Side-chain replacements in a minibinder against cold shock protein ScoF

The starting design was a 90-residue helical minibinder that lay with its second and third helices across the strands and adjoining loops of the bacterial cold shock protein ScoF.

Target sequence: MTGDDEPEPGTHEVWVPNRPYKETQFMAQGTVKWFNSEKGFGFIAQDGGPDVFVHYSSIDTQGFRTLEENQRVEFNITQGNKGPQAEQVRPI

Starting binder sequence: MSREERRREIADFLEKFLRKARRIARRARRLLRNRGFSREDYEEVRSEMYRILMELAEDYSDDVAVIAAILAFREFQEMIEELREEAESQ

All structures and outcomes reported here are model predictions, plausible but untested by measurement.

The binder covered an aromatic patch formed by the target's Trp34, Phe41, Phe43 and Phe53. Helix 2 contributed Tyr50, Leu53, Met54 and Ala57, and helix 3 contributed Val66, Ala69, Ile70 and Phe73. At the edges, the binder's Arg46 and Asp62 formed salt bridges with the target's Asp51 and Lys39, respectively. Each round altered the current lead, meaning the best design up to that point, and was compared with it. Replacements always refer to binder residues.

Round 1 tested Ile70Val/Gln77Ile in helix 3. Ile70 had rested against the target's Phe53 and Lys82, while Gln77 only grazed its Pro50 and Asp51. Predicted binding deteriorated relative to the starting design, which remained the current lead. Valine kept the same partners and Ile77 remained marginal, but the binder's Val66 lost the target's His55. The shorter valine may have filled its site less well, although the two replacements were not separated.

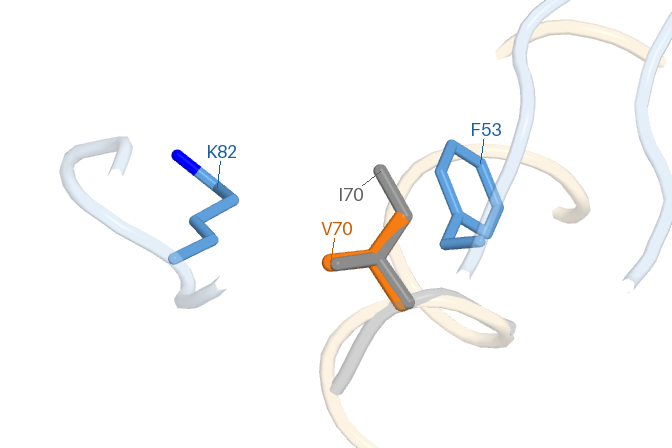
Ile70Val beside the target's Phe53 and Lys82, with the old binder laid onto the new pose; in the close-ups, old side chains are gray, new ones orange and target residues blue. The close-ups each come from a single predicted structure, whose polar contacts are dashed; only those that persist from model to model count as bonds in the text.

Round 2 tested Tyr50Arg/Phe73Leu. Tyr50 had packed against the target's Lys33, Trp34 and Phe43 and hydrogen-bonded to its Asp51, and Phe73 had met Phe43 and Asp51 from helix 3. With the pair applied, predicted binding went down sharply. No reliable bound arrangement emerged. Removing both rings probably left the target's aromatic surface poorly covered.

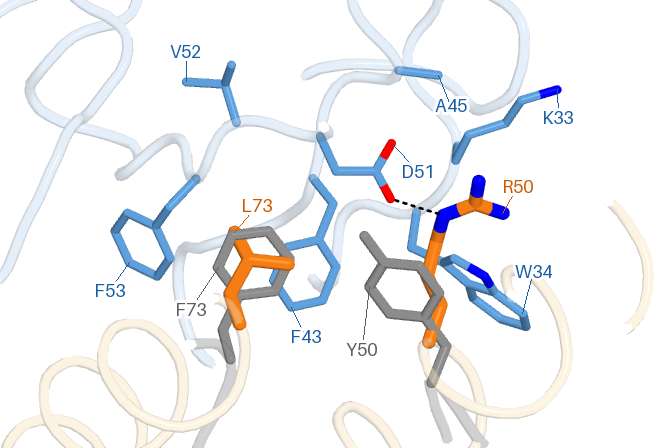
Tyr50Arg/Phe73Leu with the target's Lys33, Trp34, Phe43 and Asp51.

Round 3 tested Leu53Ile/Ala69Gly/Ile70Gln. On the target, Leu53 had contacted Phe43, Ala69 had contacted Phe41, and Ile70 had lain against Phe53 and Lys82. With these replacements the binder was expected to bind more tightly, and it became the current lead. Ile53 reached both Phe41 and Phe43, which Gly69 scarcely touched. Gln70 preserved the earlier packing and added a hydrogen bond to the target's Gln85. The binder's Tyr50, Ala65 and Phe73 also picked up packing against the target's Asp51, Lys39 and Phe53, respectively. A closer fit and the new polar link could both have contributed.

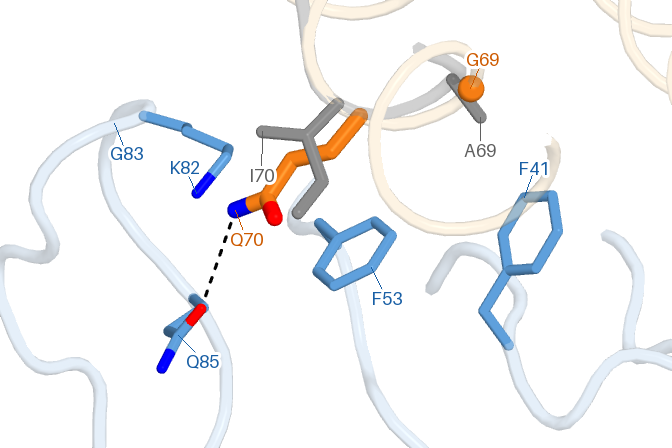
Ile70Gln and Ala69Gly with the target's Phe41, Phe53, Lys82 and Gln85.

Round 4 tested Ala57Asp/Gly69Trp/Gln70Asn. Ala57 had sat against the target's Phe41 and formed a backbone hydrogen bond with its Lys39. Gly69 had skimmed the target's Phe41 and Phe43, and Gln70 had bonded to its Gln85. Swapped into the current lead, the set severely impaired predicted binding and was dropped. The binder could not be placed with confidence. A charge beside Phe41, a bulky indole in place of glycine and an amide with shorter reach were all plausible causes.

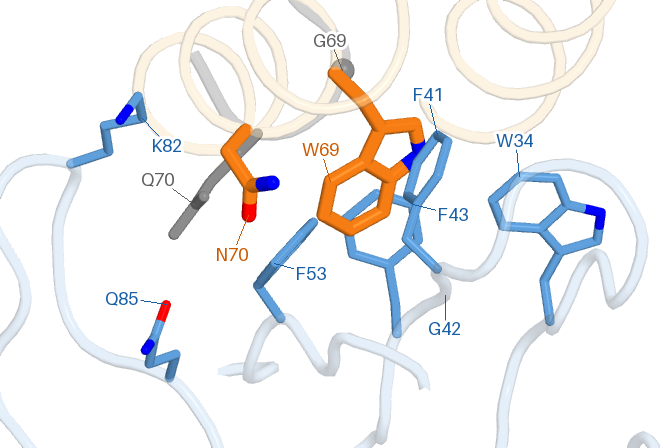
Gln70Asn and Gly69Trp laid onto the earlier design's pose, near the target's Phe41, Phe43, Phe53 and Gln85.

Round 5 tested Ala65Gln alone, at a helix 3 position that packed against the target's Lys39. Introduced into this binder, it was a major setback for predicted binding. Glutamine still touched Lys39, but the binder's Ala57 lost its backbone bond to that residue, and its Glu58 lost a hydrogen bond to the target's Asn36. The longer side chain probably disturbed the close approach of helix 2 to this loop.

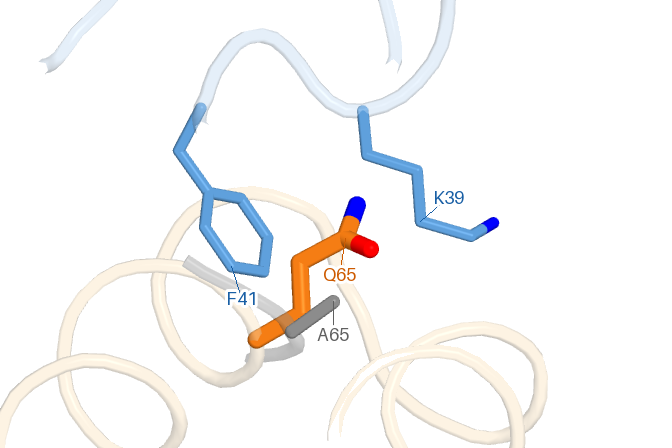
Ala65Gln with the target's Lys39 and Phe41.

Round 6 tested Ile67Glu, where the isoleucine in helix 3 had leaned on the target's Lys82. The effect on predicted binding was about neutral, and the current lead was retained. Glutamate also packed against the lysine but formed no salt bridge. This edge position appeared tolerant, and placing an opposite charge nearby brought no evident benefit.

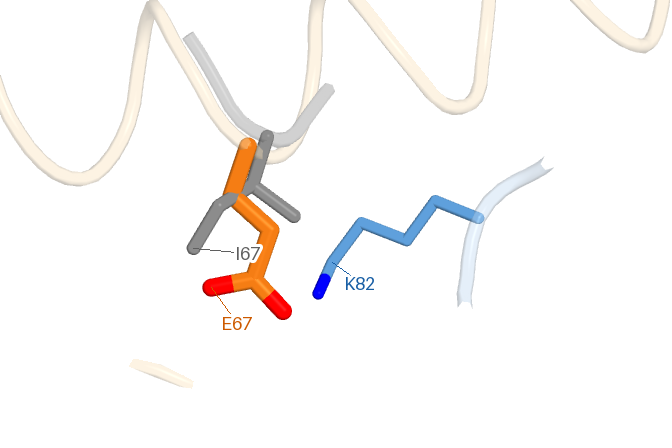
Ile67Glu next to the target's Lys82.

Round 7 tested Phe73Arg. In the current lead, this ring lay against the target's Phe43, Asp51, Val52 and Phe53. Modelled binding deteriorated greatly. No dependable complex was obtained, even though Asp51 offered a possible partner for arginine. The site seemed to need a broad nonpolar ring, consistent with round 2, and here the loss could be assigned to position 73 alone.

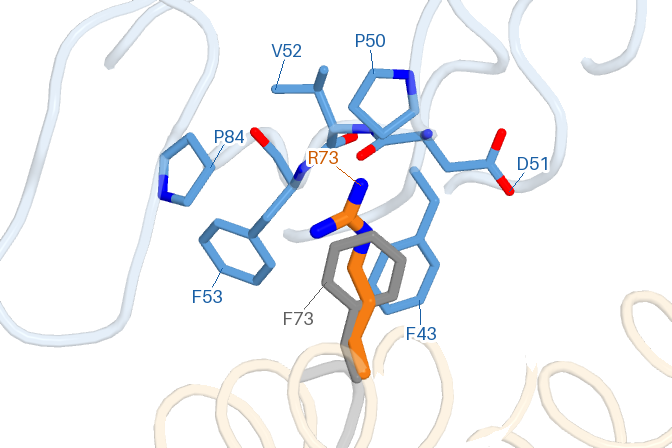
Phe73Arg laid onto the earlier design's pose, with the target's Phe43, Asp51, Val52 and Phe53.

Round 8 tested Ala57Gln/Val66Leu. Both original residues had touched the target's Phe41, with Ala57 also bonded to its Lys39 and Val66 also touching its His55. When both were applied, predicted binding fell steeply. Gln57 gained packing on the target's Trp34 and a hydrogen bond to its Asn36, and Leu66 extended to its Phe53. However, position 57 no longer packed on Phe41, and the binder's Ile53 lost both Phe41 and Phe43. The larger side chains may have propped the binder away from the central rings, a cost the added contacts did not repay.

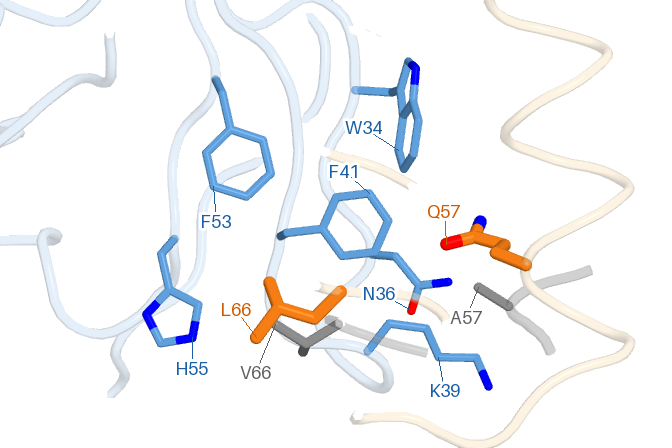
Val66Leu and Ala57Gln with the target's Trp34, Asn36, Phe41, Phe53 and His55.

Round 9 tested Ala57Gly/Gly69Met/Arg74Asn. Ala57 had rested its methyl group on the target's Phe41, Gly69 had lain just off that ring, and Arg74 had brushed the target loop from Asn81 to Gly83. With this combination the binder was expected to bind far less tightly. Met69 packed on Phe41 and Asn74 bonded to the backbone of the target's Lys82, while Gly57 kept the bond to Lys39 but lost Phe41. The binder's Ile53 again came away from Phe41 and Phe43, suggesting that bulk moved from position 57 to position 69 fitted the patch poorly.

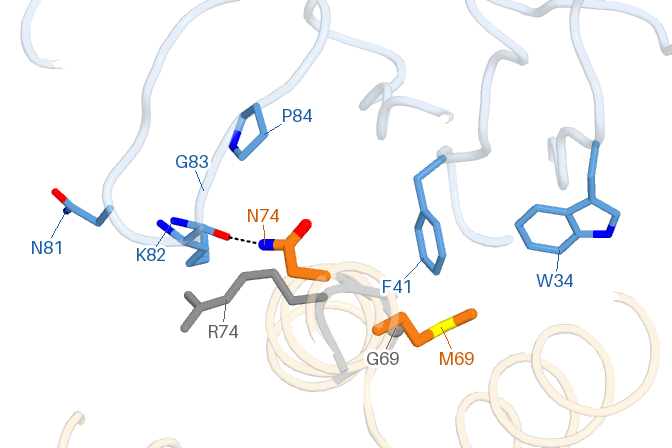
Arg74Asn and Gly69Met with the target's Phe41, Asn81, Lys82 and Gly83.

Round 10 tested Gln70Glu/Phe73Leu/Arg74Glu along helix 3. Gln70 had bonded to the target's Gln85, Phe73 had covered its Phe43 and Phe53, and Arg74 had hardly reached the loop around its Lys82. Placed in the current lead, these changes badly weakened predicted binding. The model found no convincing placement. Glutamate lacks glutamine's side-chain hydrogen-bond donor and leucine offers less flat surface than phenylalanine, but the share of each replacement was unresolved.

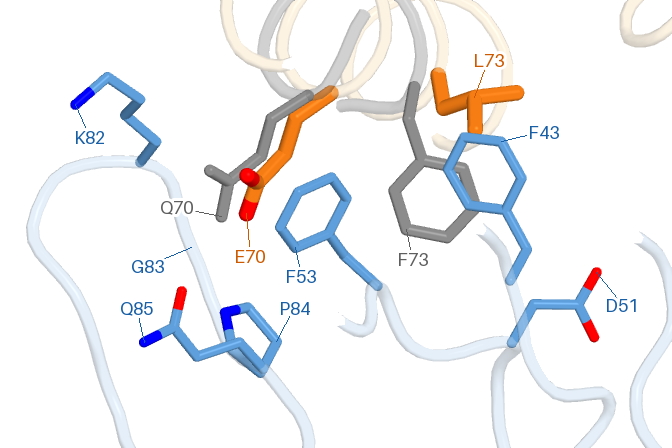
Phe73Leu and Gln70Glu laid onto the earlier design's pose, near the target's Phe43, Phe53, Lys82 and Gln85.

Round 11 tested Ile53Met/Leu71Glu. Ile53 had spanned the target's Phe41 and Phe43, and Leu71 had packed against its Lys82. In this binder, the pair was a setback for predicted binding. Met53 retained only Phe43. Glu71 formed a salt bridge with Lys82, while the binder's Ile67 lost contact with that lysine. An exposed ion pair, competing with water, probably could not make up for the lost packing.

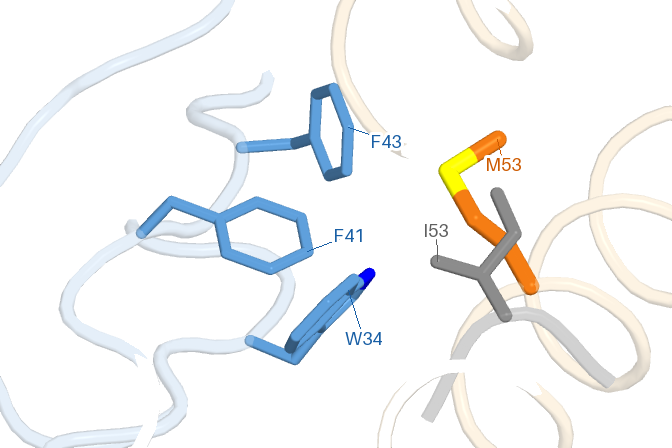
Ile53Met with the target's Trp34, Phe41 and Phe43.

Round 12 tested Ala57Pro/Ala65Val. Both alanines had adjoined the target's Lys39, and Ala57 also met its Phe41. The computed effect on binding was strongly detrimental. The bound geometry became too uncertain to read contacts from. Proline could have distorted helix 2, and branched valine may have crowded the site that had not accommodated glutamine in round 5.

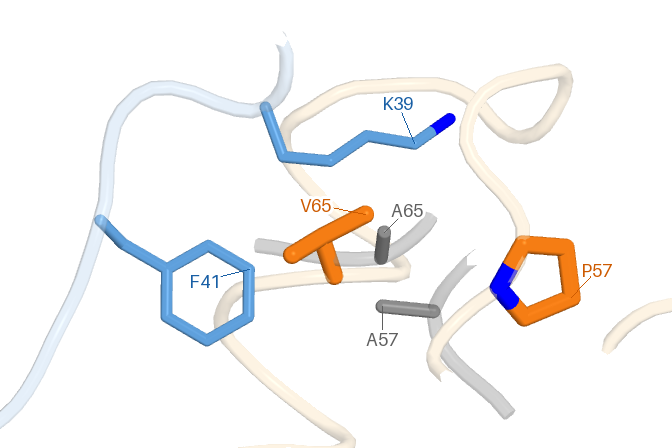
Ala65Val and Ala57Pro laid onto the earlier design's pose, beside the target's Lys39 and Phe41.

Round 13 tested Met54Arg, where the methionine in helix 2 had lain on the target's Trp34. Predicted binding improved, and the variant became the current lead. Arginine stayed on Trp34 and added a salt bridge with the target's Glu69, while the binder's Tyr50 and Ile53 gained packing on the tryptophan. Arginine probably suited this site because it can lie along an indole ring while presenting a positive charge to a nearby acid.

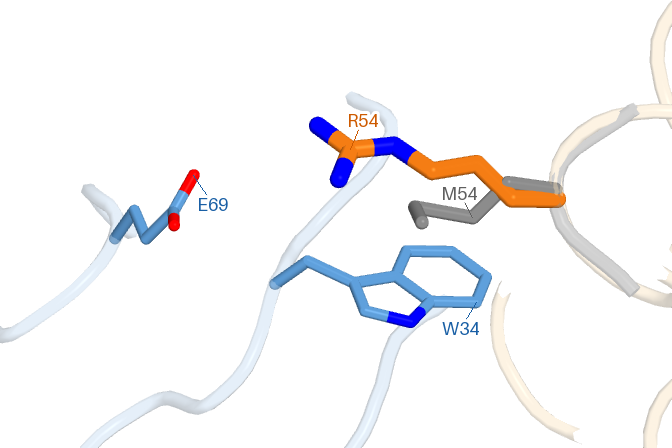
Met54Arg with the target's Trp34 and Glu69.

Round 14 tested Gln70Ala. The glutamine had packed against the target's Phe53 and Lys82 and bonded to its Gln85. On applying this replacement, predicted binding dropped markedly. Alanine still touched Phe53 and Lys82 but could not form the hydrogen bond. This isolated change showed that Gln70 mattered in the model, probably through both its length and its amide.

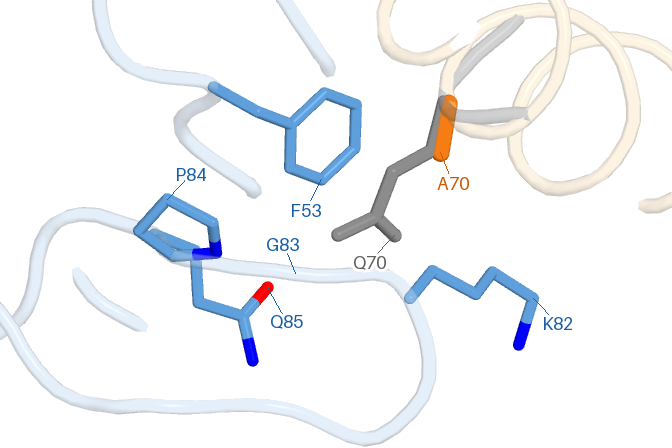
Gln70Ala with the target's Phe53, Lys82 and Gln85.

Round 15 tested Arg54Glu/Gln70Ile. Arg54 had engaged the target's Trp34 and Glu69, and Gln70 its Phe53, Lys82 and Gln85. With both replaced, the binder was expected to bind much less tightly. Each position kept its packing partners, but the salt bridge and the bond to Gln85 disappeared. The binder's Arg74 gained a bond to the backbone of Lys82, while Leu71 lost that lysine and Phe73 lost Phe53. Packing alone seemed insufficient, and Glu54 may also have been repelled by the target's Glu69.

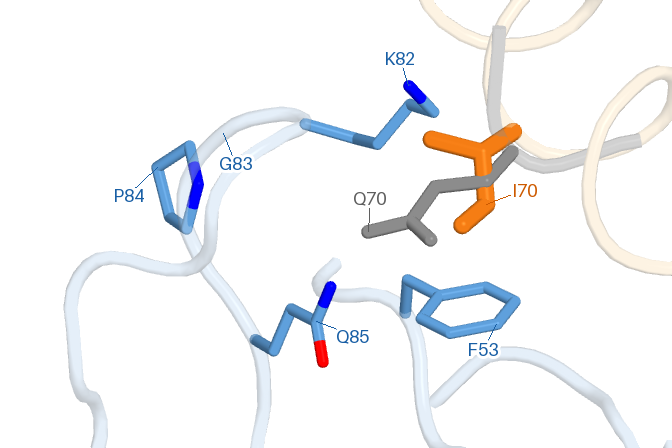
Gln70Ile with the target's Phe53, Lys82 and Gln85.

Round 16 tested Ala57Phe/Ala65Thr/Phe73Lys. The alanines had sat close to the target's Lys39, and Phe73 had lain over its Phe43 and Phe53. Swapped into the current lead, the set heavily impaired predicted binding. No trustworthy docked structure resulted. Crowding at the two small positions and a charge in place of the ring echoed earlier losses, and any of them might have sufficed.

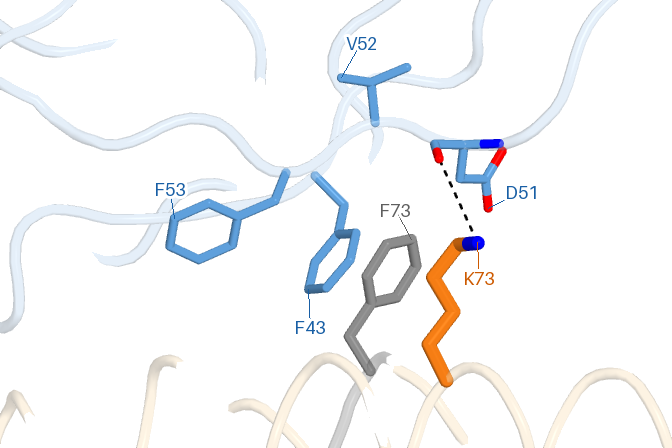
Phe73Lys with the target's Phe43, Asp51, Val52 and Phe53.

Round 17 tested Asp62Ser/Val66Ala in helix 3. Asp62 had formed a salt bridge with the target's Lys39, and Val66 had touched its Phe41 and His55. Introduced together, they were an improvement for predicted binding and were carried into the current lead. Ser62 still packed on Lys39 without the salt bridge, and Ala66 kept only Phe41. The binder's Ile53 also lost the target's Phe43, and Phe73 lost its Phe53. These contacts did not explain the gain, though smaller side chains may have eased crowding near the Lys39 loop.

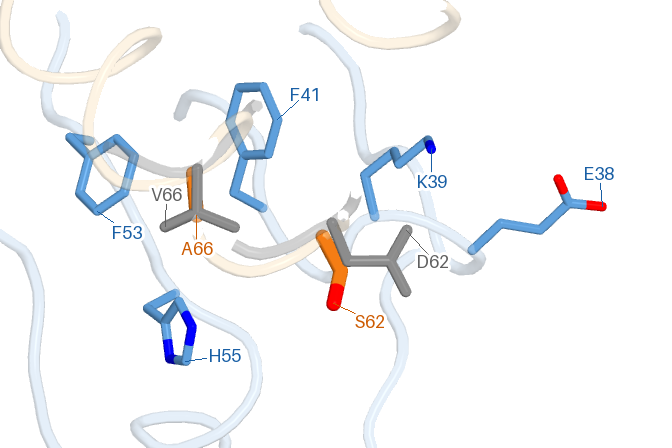
Val66Ala and Asp62Ser with the target's Glu38, Lys39, Phe41 and His55.

Round 18 tested Tyr50Leu/Ala66Ser/Gln70Val. Tyr50 had covered the target's Lys33, Trp34 and Phe43 and bonded to its Asp51, Ala66 had touched its Phe41, and Gln70 had bonded to its Gln85. The predicted effect on binding was highly detrimental, so the current lead stood. Leu50 made a backbone bond with Trp34 but lost the packing on Lys33 and Trp34 and the bond to Asp51. Ser66 made only glancing contact, and Val70 lacked the link to Gln85. The binder's Arg46 also came near the like-charged Lys33 of the target. Several of these changes probably acted together.

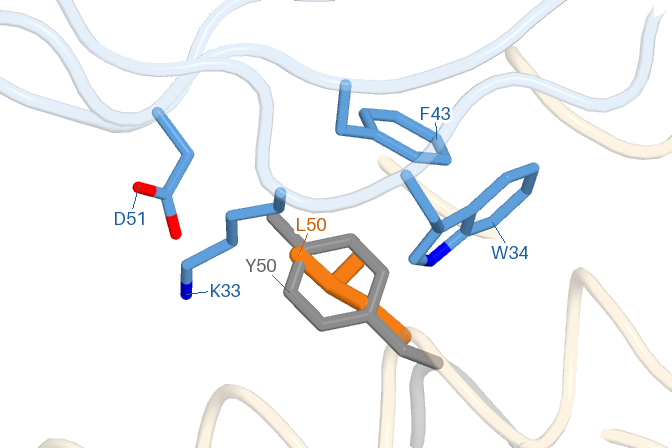
Tyr50Leu with the target's Lys33, Trp34, Phe43 and Asp51.

The best design overall was the one from round 17, carrying Leu53Ile/Met54Arg/Asp62Ser/Val66Ala/Ala69Gly/Ile70Gln. It was predicted to bind far better than the starting design, with a confidently modelled interface. Arg54 still lay on the target's Trp34, but its salt bridge with Glu69 was not seen in this structure, leaving the importance of that pairing uncertain.

Final binder sequence: MSREERRREIADFLEKFLRKARRIARRARRLLRNRGFSREDYEEVRSEMYRIIRELAEDYSSDVAAIAGQLAFREFQEMIEELREEAESQ

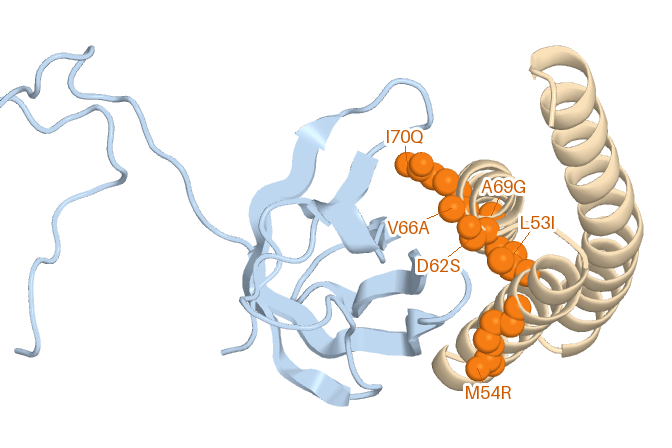
The whole final complex, with the target in pale blue, the binder in pale orange and the side chains that differ from the start as orange spheres.

The predictions favored a binder that covered ScoF's aromatic patch closely, with Tyr50 and Phe73 on the target's Phe43 and Asp51, Ile53 against its Trp34 and Phe41, and Arg54 along its Trp34. At binder position 70 they favored glutamine, long enough to pack on the target's Phe53 and Lys82 while bonding to its Gln85. Around the target's Lys39 and Phe41 they favored small residues, namely Ala57, Ser62, Ala65, Ala66 and Gly69. The support was most direct for positions 54, 65, 70 and 73, each of which was varied alone. The predictions argued against bulk at the small positions, removal of either aromatic ring, loss of the amide at position 70, and trading central packing for extra polar contacts at the rim.